# DUF721 domain-containing protein (Schleiferiaceae): antibody Fv mutants

Target, DUF721 domain-containing protein from Schleiferiaceae: MKRKNELSLGEVLQLLKKKYGWGDKMMEVAAKNAWYRILGPVAQNHTINISYERQTLTIHLNSSVLREELWMYKEKLIKAINEEIGQEEIVVKNIVLL

Starting Fv, numbered sequentially along each chain (VH, VL): VH: EVQLVQSGAEVKKPGESLKISCKASGYTSEYDLIGWVRQMPGKGLEWMGIIDPDDSDTRYSPSFQGQVTISADKSISTAYLQWSSLKASDTAMYYCARKNIFYRYFEYWGQGTLVTVSS VL: DIQMTQSPSSLSASVGDRVTITCQASQDIDIYLNWYQQKPGKAPKLLIYDANSLQTGVPSRFSGSGSGTDFTLTISSLQPEDIATYYCQQLDLRWKATFGQGTKVEIK

The structures and the verdicts on binding below are both computer predictions; no affinity was measured.

## 1. VL serine 53 to asparagine

The first mutation was made in the starting design, which served as the first running best. Ser53 sits in CDR-L2 of VL, where its small side chain only grazed the target's Pro41. The mutation put a longer, still polar side chain there.

The mutant was predicted to bind better, and it became the running best. In the model, Asn53 rested firmly against Pro41, while VL Leu93 in CDR-L3 gave up its contact with the target's Val65. The likely reason for the gain is size: asparagine reaches a surface that serine could hardly touch.

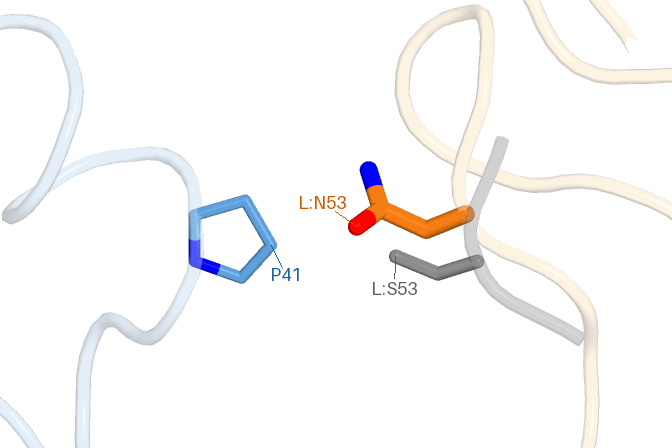
Close-up of VL serine 53 to asparagine beside the target's Pro41, with the old side chain in gray, the new one in orange and the target's residue in blue. Here and below, any dashes link polar atoms that lie close in one sampled model; the description keeps to bonds found in a majority of the models.

## 2. VH tyrosine 103 to phenylalanine

Tyr103 lies in CDR-H3 of VH. In the running best its side chain hydrogen-bonded to the backbone of the target's Ile38. Phenylalanine keeps the aromatic ring but lacks the hydroxyl group.

Computed binding went down, so the running best stayed as it was. Phe103 lay against the target's Ile38 and Leu39, a greasy contact in place of the polar one. The extra packing apparently did not make up for the lost hydrogen bond.

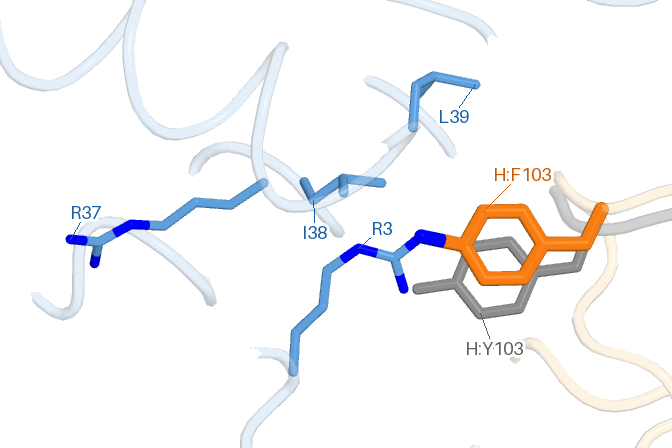
Close-up of VH tyrosine 103 to phenylalanine, with the target's Arg3, Arg37, Ile38 and Leu39 drawn.

## 3. VL arginine 94 to phenylalanine

Arg94 is in CDR-L3 of VL, and its side chain lay along the target's Met72. The mutation swapped a long, positively charged side chain for a flat aromatic one.

Predicted affinity fell sharply, and the mutant was not carried forward. Phe94 made no lasting contact with the target, so the touch on Met72 was gone. Arginine's positive charge may also have mattered here, since the target's acidic Glu69 is close by.

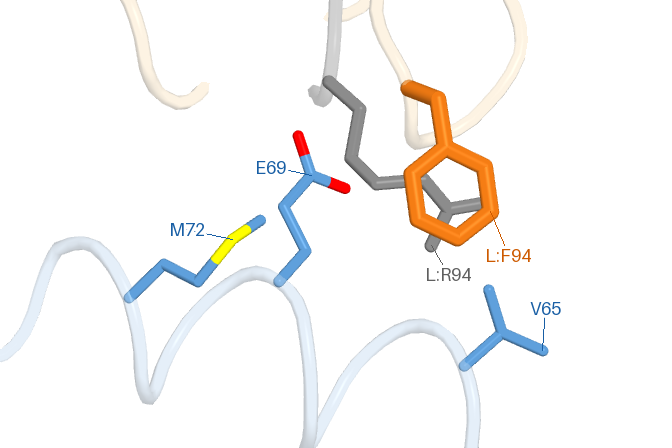
Close-up of VL arginine 94 to phenylalanine, with the target's Val65, Glu69 and Met72 drawn.

## 4. VH phenylalanine 102 to methionine

Phe102, in CDR-H3 of VH, was one of the most buried-looking contacts of the running best. Its ring lay against the target's Ile38, Lys76, Leu77 and Ala80. Methionine is also hydrophobic, but it is flexible and has no ring.

The mutant was much less likely to bind, by the model, and the running best was kept. No reliable placement emerged for Met102, so its contacts cannot be read. A reasonable inference is that this mostly greasy pocket suits a rigid aromatic ring better than a flexible chain.

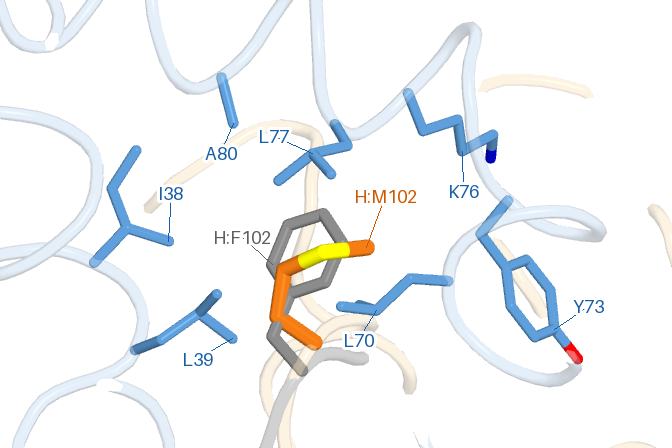
Close-up of VH phenylalanine 102 to methionine, with the target's Ile38, Leu39, Leu70, Tyr73, Lys76, Leu77 and Ala80 drawn.

## 5. VL arginine 94 to tyrosine

This mutation returned to Arg94 of CDR-L3, still lying on the target's Met72 in the running best. Tyrosine is aromatic like phenylalanine but carries a polar hydroxyl group.

The change was expected to hurt binding badly, and the running best did not change. Yet Tyr94 kept the contact with Met72, so the listed contacts alone do not explain the drop. What tyrosine cannot supply is arginine's positive charge, which may be what this acidic neighbourhood rewards.

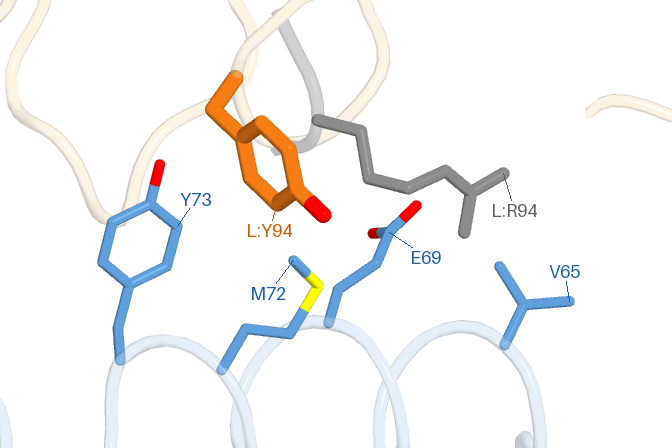
Close-up of VL arginine 94 to tyrosine, with the target's Val65, Glu69, Met72 and Tyr73 drawn.

## 6. VL isoleucine 31 to alanine

Ile31 belongs to CDR-L1 of VL, and its branched side chain rested on the target's Asn45. Alanine trims that side chain to a single methyl group.

The mutant was predicted to bind worse, and the running best stood. Ala31 had no steady contact with the target. The simplest reading is that alanine is too short to fill the space isoleucine had occupied.

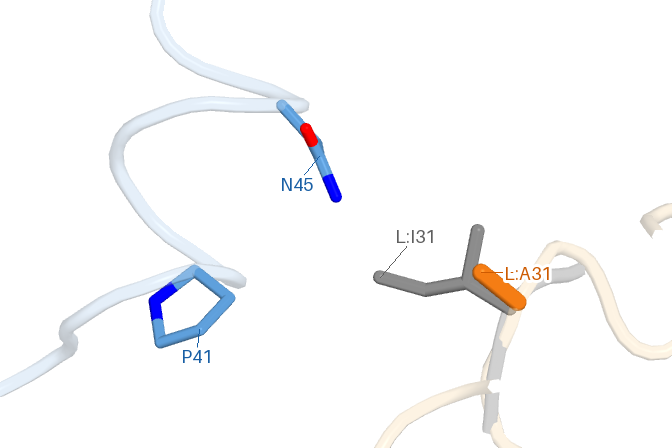
Close-up of VL isoleucine 31 to alanine, with the target's Pro41 and Asn45 drawn.

## 7. VL arginine 94 to tryptophan

In this mutant Arg94, with its contact on the target's Met72, gave way to the largest of the aromatic side chains.

Computed binding dropped a long way, and the mutant was set aside. The model could not place Trp94 with any confidence, so nothing firm can be said about what it touched. Bulk may have been a problem, and the positive charge was missing here too.

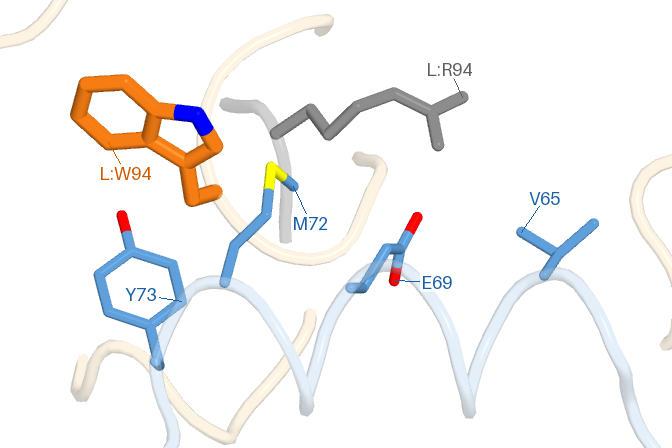
Close-up of VL arginine 94 to tryptophan, with the target's Val65, Glu69, Met72 and Tyr73 drawn.

## 8. VH tyrosine 31 to glutamate

Tyr31, in CDR-H1 of VH, did several jobs in the running best. It lay against the target's Lys76, Ala80 and Glu83, and its side chain hydrogen-bonded both to Glu83 and to the backbone of Ala80. Glutamate is smaller, has no ring and carries a negative charge.

Predicted affinity fell by a large margin, leaving the running best in place. The position of Glu31 was not modelled reliably. Putting a negative charge near the target's own Glu83 probably caused repulsion, despite the lysines nearby.

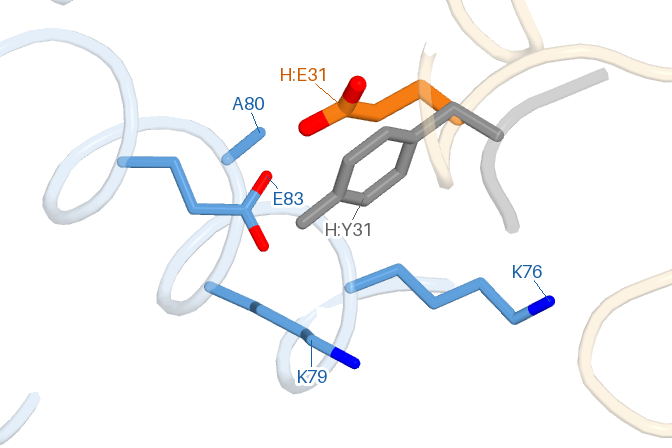
Close-up of VH tyrosine 31 to glutamate, with the target's Lys76, Lys79, Ala80 and Glu83 drawn.

## 9. VL arginine 94 to methionine

Here Arg94, still touching the target's Met72, was replaced by methionine, which is long and flexible but uncharged.

The mutant was less likely to bind, by the model, though the fall was not as steep as with the three aromatic residues. The running best was retained. Met94 formed no steady contact with the target. Methionine keeps some of arginine's length and flexibility but not its charge, which fits a smaller loss.

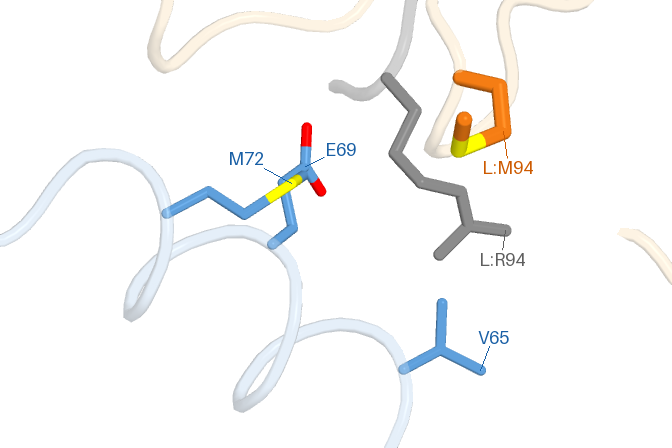
Close-up of VL arginine 94 to methionine, with the target's Val65, Glu69 and Met72 drawn.

## 10. VH glutamate 30 to threonine

Glu30 sits beside Tyr31 in CDR-H1 of VH. Its side chain lay on the target's Lys79 and formed a salt bridge with it, and its backbone hydrogen-bonded to Lys76. One drawback was the target's Glu83, a like charge close by. Threonine is short and neutral.

The mutation was expected to hurt binding severely, and it was not kept. Thr30 merely brushed Glu83. Elsewhere VH Tyr31 picked up a contact with Lys79 and VH Phe102 one with Leu39, while VL Asp30 lost its hydrogen bond to His46. Losing the charge pairing with Lys79 is the likeliest cause, and it seems to have outweighed any relief from Glu83.

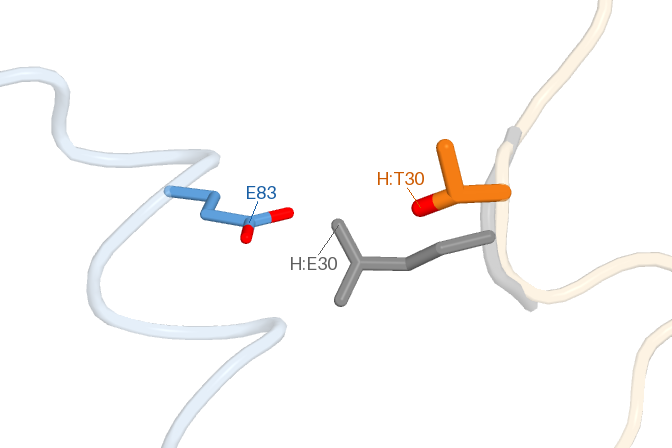
Close-up of VH glutamate 30 to threonine by the target's Glu83, with the old binder laid onto the new pose.

## 11. VL isoleucine 31 to leucine

Ile31 of CDR-L1, resting on the target's Asn45, was exchanged for leucine, a side chain of the same size and greasiness but branched at a different point.

Computed binding went down, and the running best remained. Leu31 still touched Asn45, so the contacts do not account for the result. The difference in shape is the only obvious candidate, and that is a tentative reading.

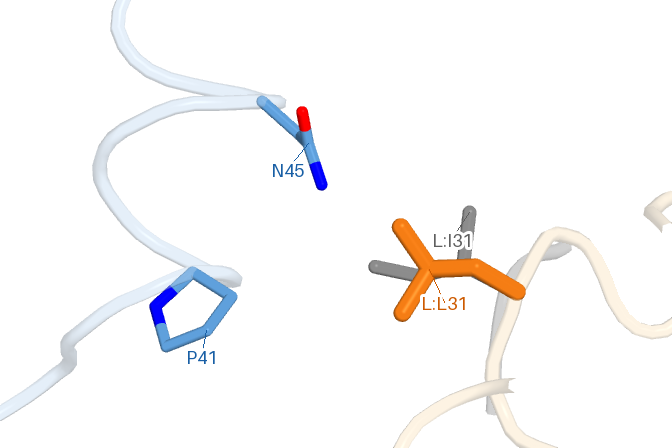
Close-up of VL isoleucine 31 to leucine, with the target's Pro41 and Asn45 drawn.

## 12. VL aspartate 30 to glutamine, with VL leucine 93 to threonine

This mutant carried two mutations. Asp30 in CDR-L1 hydrogen-bonded to the target's His46. Leu93 in CDR-L3 lay against Glu69, and its backbone hydrogen-bonded to Tyr73. The first change removed a charge; the second replaced a greasy side chain with a smaller, more polar one.

The pair was predicted to bind worse, so neither mutation was carried forward. Gln30 rested on His46 and hydrogen-bonded to the target's Ser63, whereas Thr93 made only faint contact with Val65 and Glu69. The weakened contact at position 93 may be to blame, but the two effects were not separated.

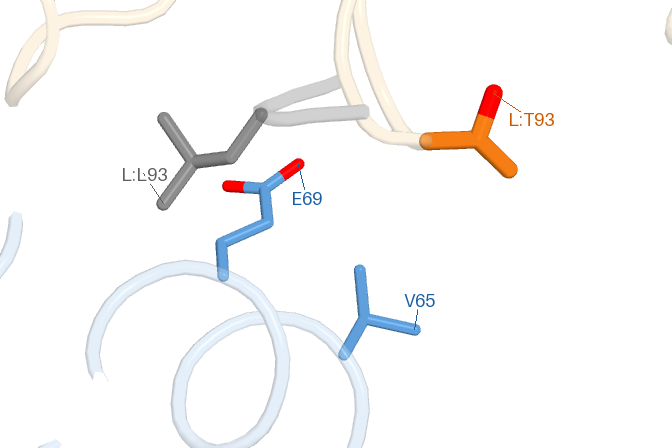
Close-up of VL leucine 93 to threonine by the target's Val65 and Glu69, with the old binder laid onto the new pose.

## 13. VL isoleucine 31 to glutamine, with VL arginine 94 to phenylalanine

Two VL mutations were combined again. Ile31 touched the target's Asn45 and Arg94 touched Met72. Glutamine made position 31 polar, and phenylalanine made position 94 aromatic and neutral.

Predicted affinity fell heavily, and the running best was unchanged. Neither new side chain could be placed with confidence. Phenylalanine 94 had already done great harm alone, so it could account for much of the drop; what glutamine 31 contributed remains unknown.

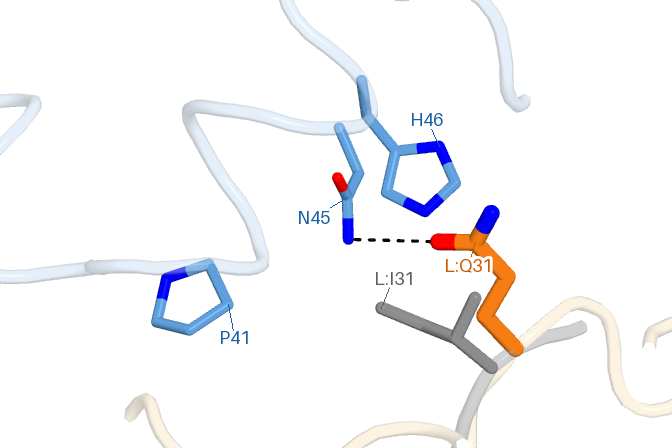
Close-up of VL isoleucine 31 to glutamine, with the target's Pro41, Asn45 and His46 drawn.

## 14. VL aspartate 30 to threonine

In the running best, Asp30 of CDR-L1 hydrogen-bonded to the target's His46. Threonine is neutral and shorter, though still polar.

The mutant was predicted to bind better and became the running best. Thr30 itself did little, just skimming Asn45, but the whole binder shifted on the target. VH Arg59 gained a salt bridge with Glu69 as VH Arg104 lost its own. VH Asp54 now lay against Lys76, and VH Phe102 exchanged its contact with Lys76 for one with Leu39. VL Ile31 left Asn45. The gain probably came from this rearrangement rather than from threonine's own contacts.

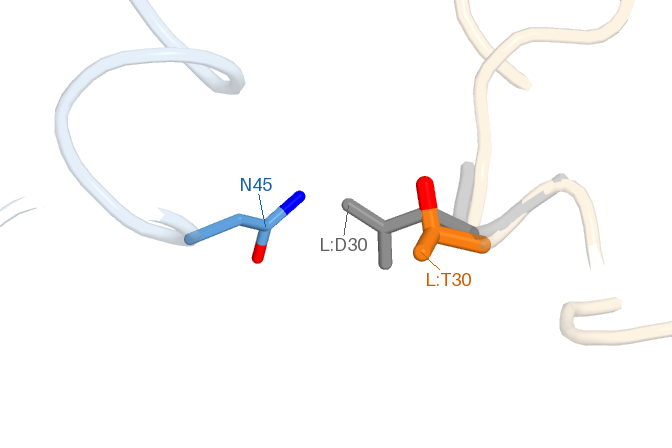
Close-up of VL aspartate 30 to threonine by the target's Asn45, with the old binder laid onto the new pose.

## 15. VH tyrosine 103 to lysine, with VH arginine 104 to methionine

Both mutations fell in CDR-H3 of VH. After the shift, Tyr103 only skimmed the target's Ile38, and Arg104 lay against Val42. Lysine brought a long, charged side chain, and methionine a neutral, greasy one.

The double mutant was more likely to bind, by the model, and it became the running best. The side chain of Lys103 hydrogen-bonded to the backbone of the target's Arg37 and Ile38, while Met104 kept the contact with Val42. VH Phe102 also gained contacts with Leu70 and Lys76. A polar reach to the backbone and a greasy match to valine both make sense, but the mutations were not tested apart.

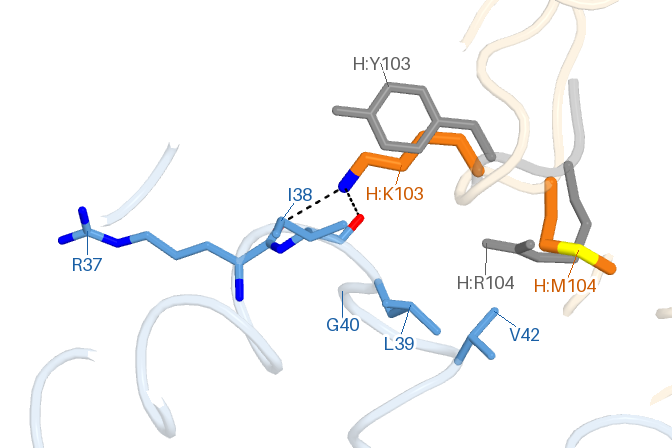
Close-up of VH tyrosine 103 to lysine and arginine 104 to methionine, with the target's Arg37, Ile38, Leu39, Gly40 and Val42 drawn.

## 16. VH isoleucine 101 to leucine, with VL arginine 94 to methionine

Ile101 of CDR-H3 rested on the target's Tyr73. In this running best, VL Arg94 lay against Val65 and formed salt bridges with both Glu68 and Glu69. Leucine kept position 101 greasy, while methionine took the charge away from position 94.

Computed binding went down, and neither mutation was kept. Leu101 touched Lys76 as well as Tyr73, and Met94 still lay on Val65 and Glu69. VL Tyr32 gained a contact with His46, but VH Asp57 lost its packing on Tyr73, and VL Leu93 came away from Val42 and His46. The lost salt bridges are a plausible cause, although this pair cannot say how leucine 101 fared.

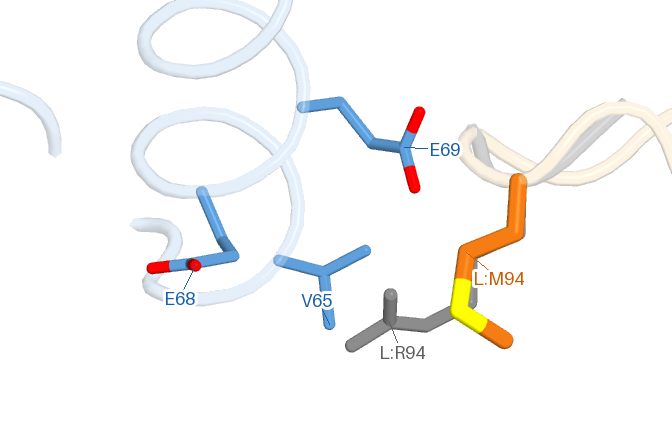
Close-up of VL arginine 94 to methionine, with the target's Val65, Glu68 and Glu69 drawn.

## 17. VL arginine 94 to methionine, in the newer running best

This mutant carried the methionine mutation alone. Arg94 again started from its contact with the target's Val65 and its salt bridges with Glu68 and Glu69.

It was predicted to bind worse, and the running best held. Met94 stayed against Val65 and Glu69, VL Tyr32 gained a hydrogen bond to Asn45, and VL Leu93 lost Val42. With the packing largely preserved, the missing charge pairing is the likeliest reason.

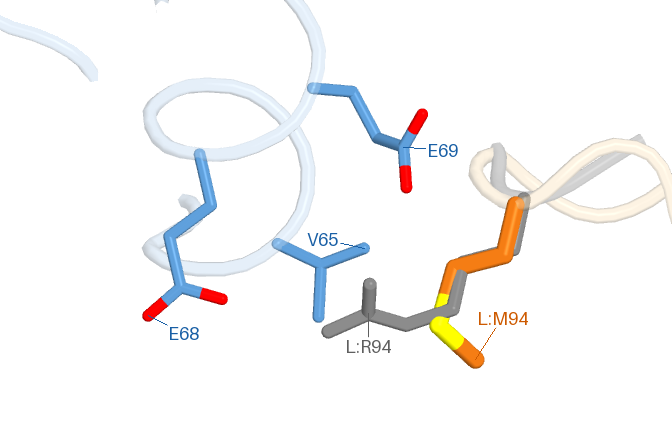
Close-up of VL arginine 94 to methionine in the newer running best, with the target's Val65, Glu68 and Glu69 drawn.

## Final design

The overall best was the double mutant of trial 15, which also carried VL asparagine 53 and VL threonine 30. It was predicted to bind far better than the starting design.

Final Fv (VH, VL): VH: EVQLVQSGAEVKKPGESLKISCKASGYTSEYDLIGWVRQMPGKGLEWMGIIDPDDSDTRYSPSFQGQVTISADKSISTAYLQWSSLKASDTAMYYCARKNIFKMYFEYWGQGTLVTVSS VL: DIQMTQSPSSLSASVGDRVTITCQASQDITIYLNWYQQKPGKAPKLLIYDANNLQTGVPSRFSGSGSGTDFTLTISSLQPEDIATYYCQQLDLRWKATFGQGTKVEIK

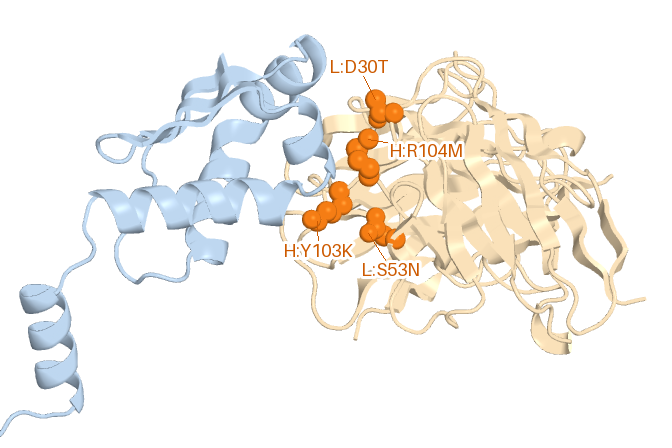
The whole final complex, with the target in pale blue, the binder in pale orange and the side chains that differ from the start as orange spheres.

## What this target wants from a binder

The predictions favor a binder that pairs charges around a greasy centre. At that centre sits VH Phe102, against the target's Ile38, Leu39, Leu70, Leu77 and Ala80; an aromatic ring is favored there, and methionine was much worse. VH Tyr31 should keep both its ring and its hydrogen bonds, and an acidic residue is best avoided so close to Glu83.

Charge matters at the edges. VH Glu30 suits Lys79, and neutral threonine was a poor substitute. VH Asp52 and Asp54 form salt bridges with Lys76, though neither was mutated. VL Arg94 faces Glu68 and Glu69 in the final model, and every neutral replacement tried lost ground, the aromatic ones most of all.

At VH 103, a side chain able to hydrogen-bond to the target's backbone looks useful: phenylalanine was worse than tyrosine, and lysine came with a gain. That gain was shared with methionine 104, which suits Val42, so the credit stays undivided.

In VL, isoleucine is favored at position 31, since alanine and even leucine were worse, and asparagine at 53 reaches Pro41 better than serine. Threonine at 30 helped, apparently through a shift of the whole binder, so its benefit may not carry over to another pose. Leu93 is probably best left greasy, although threonine was tried there only alongside another mutation.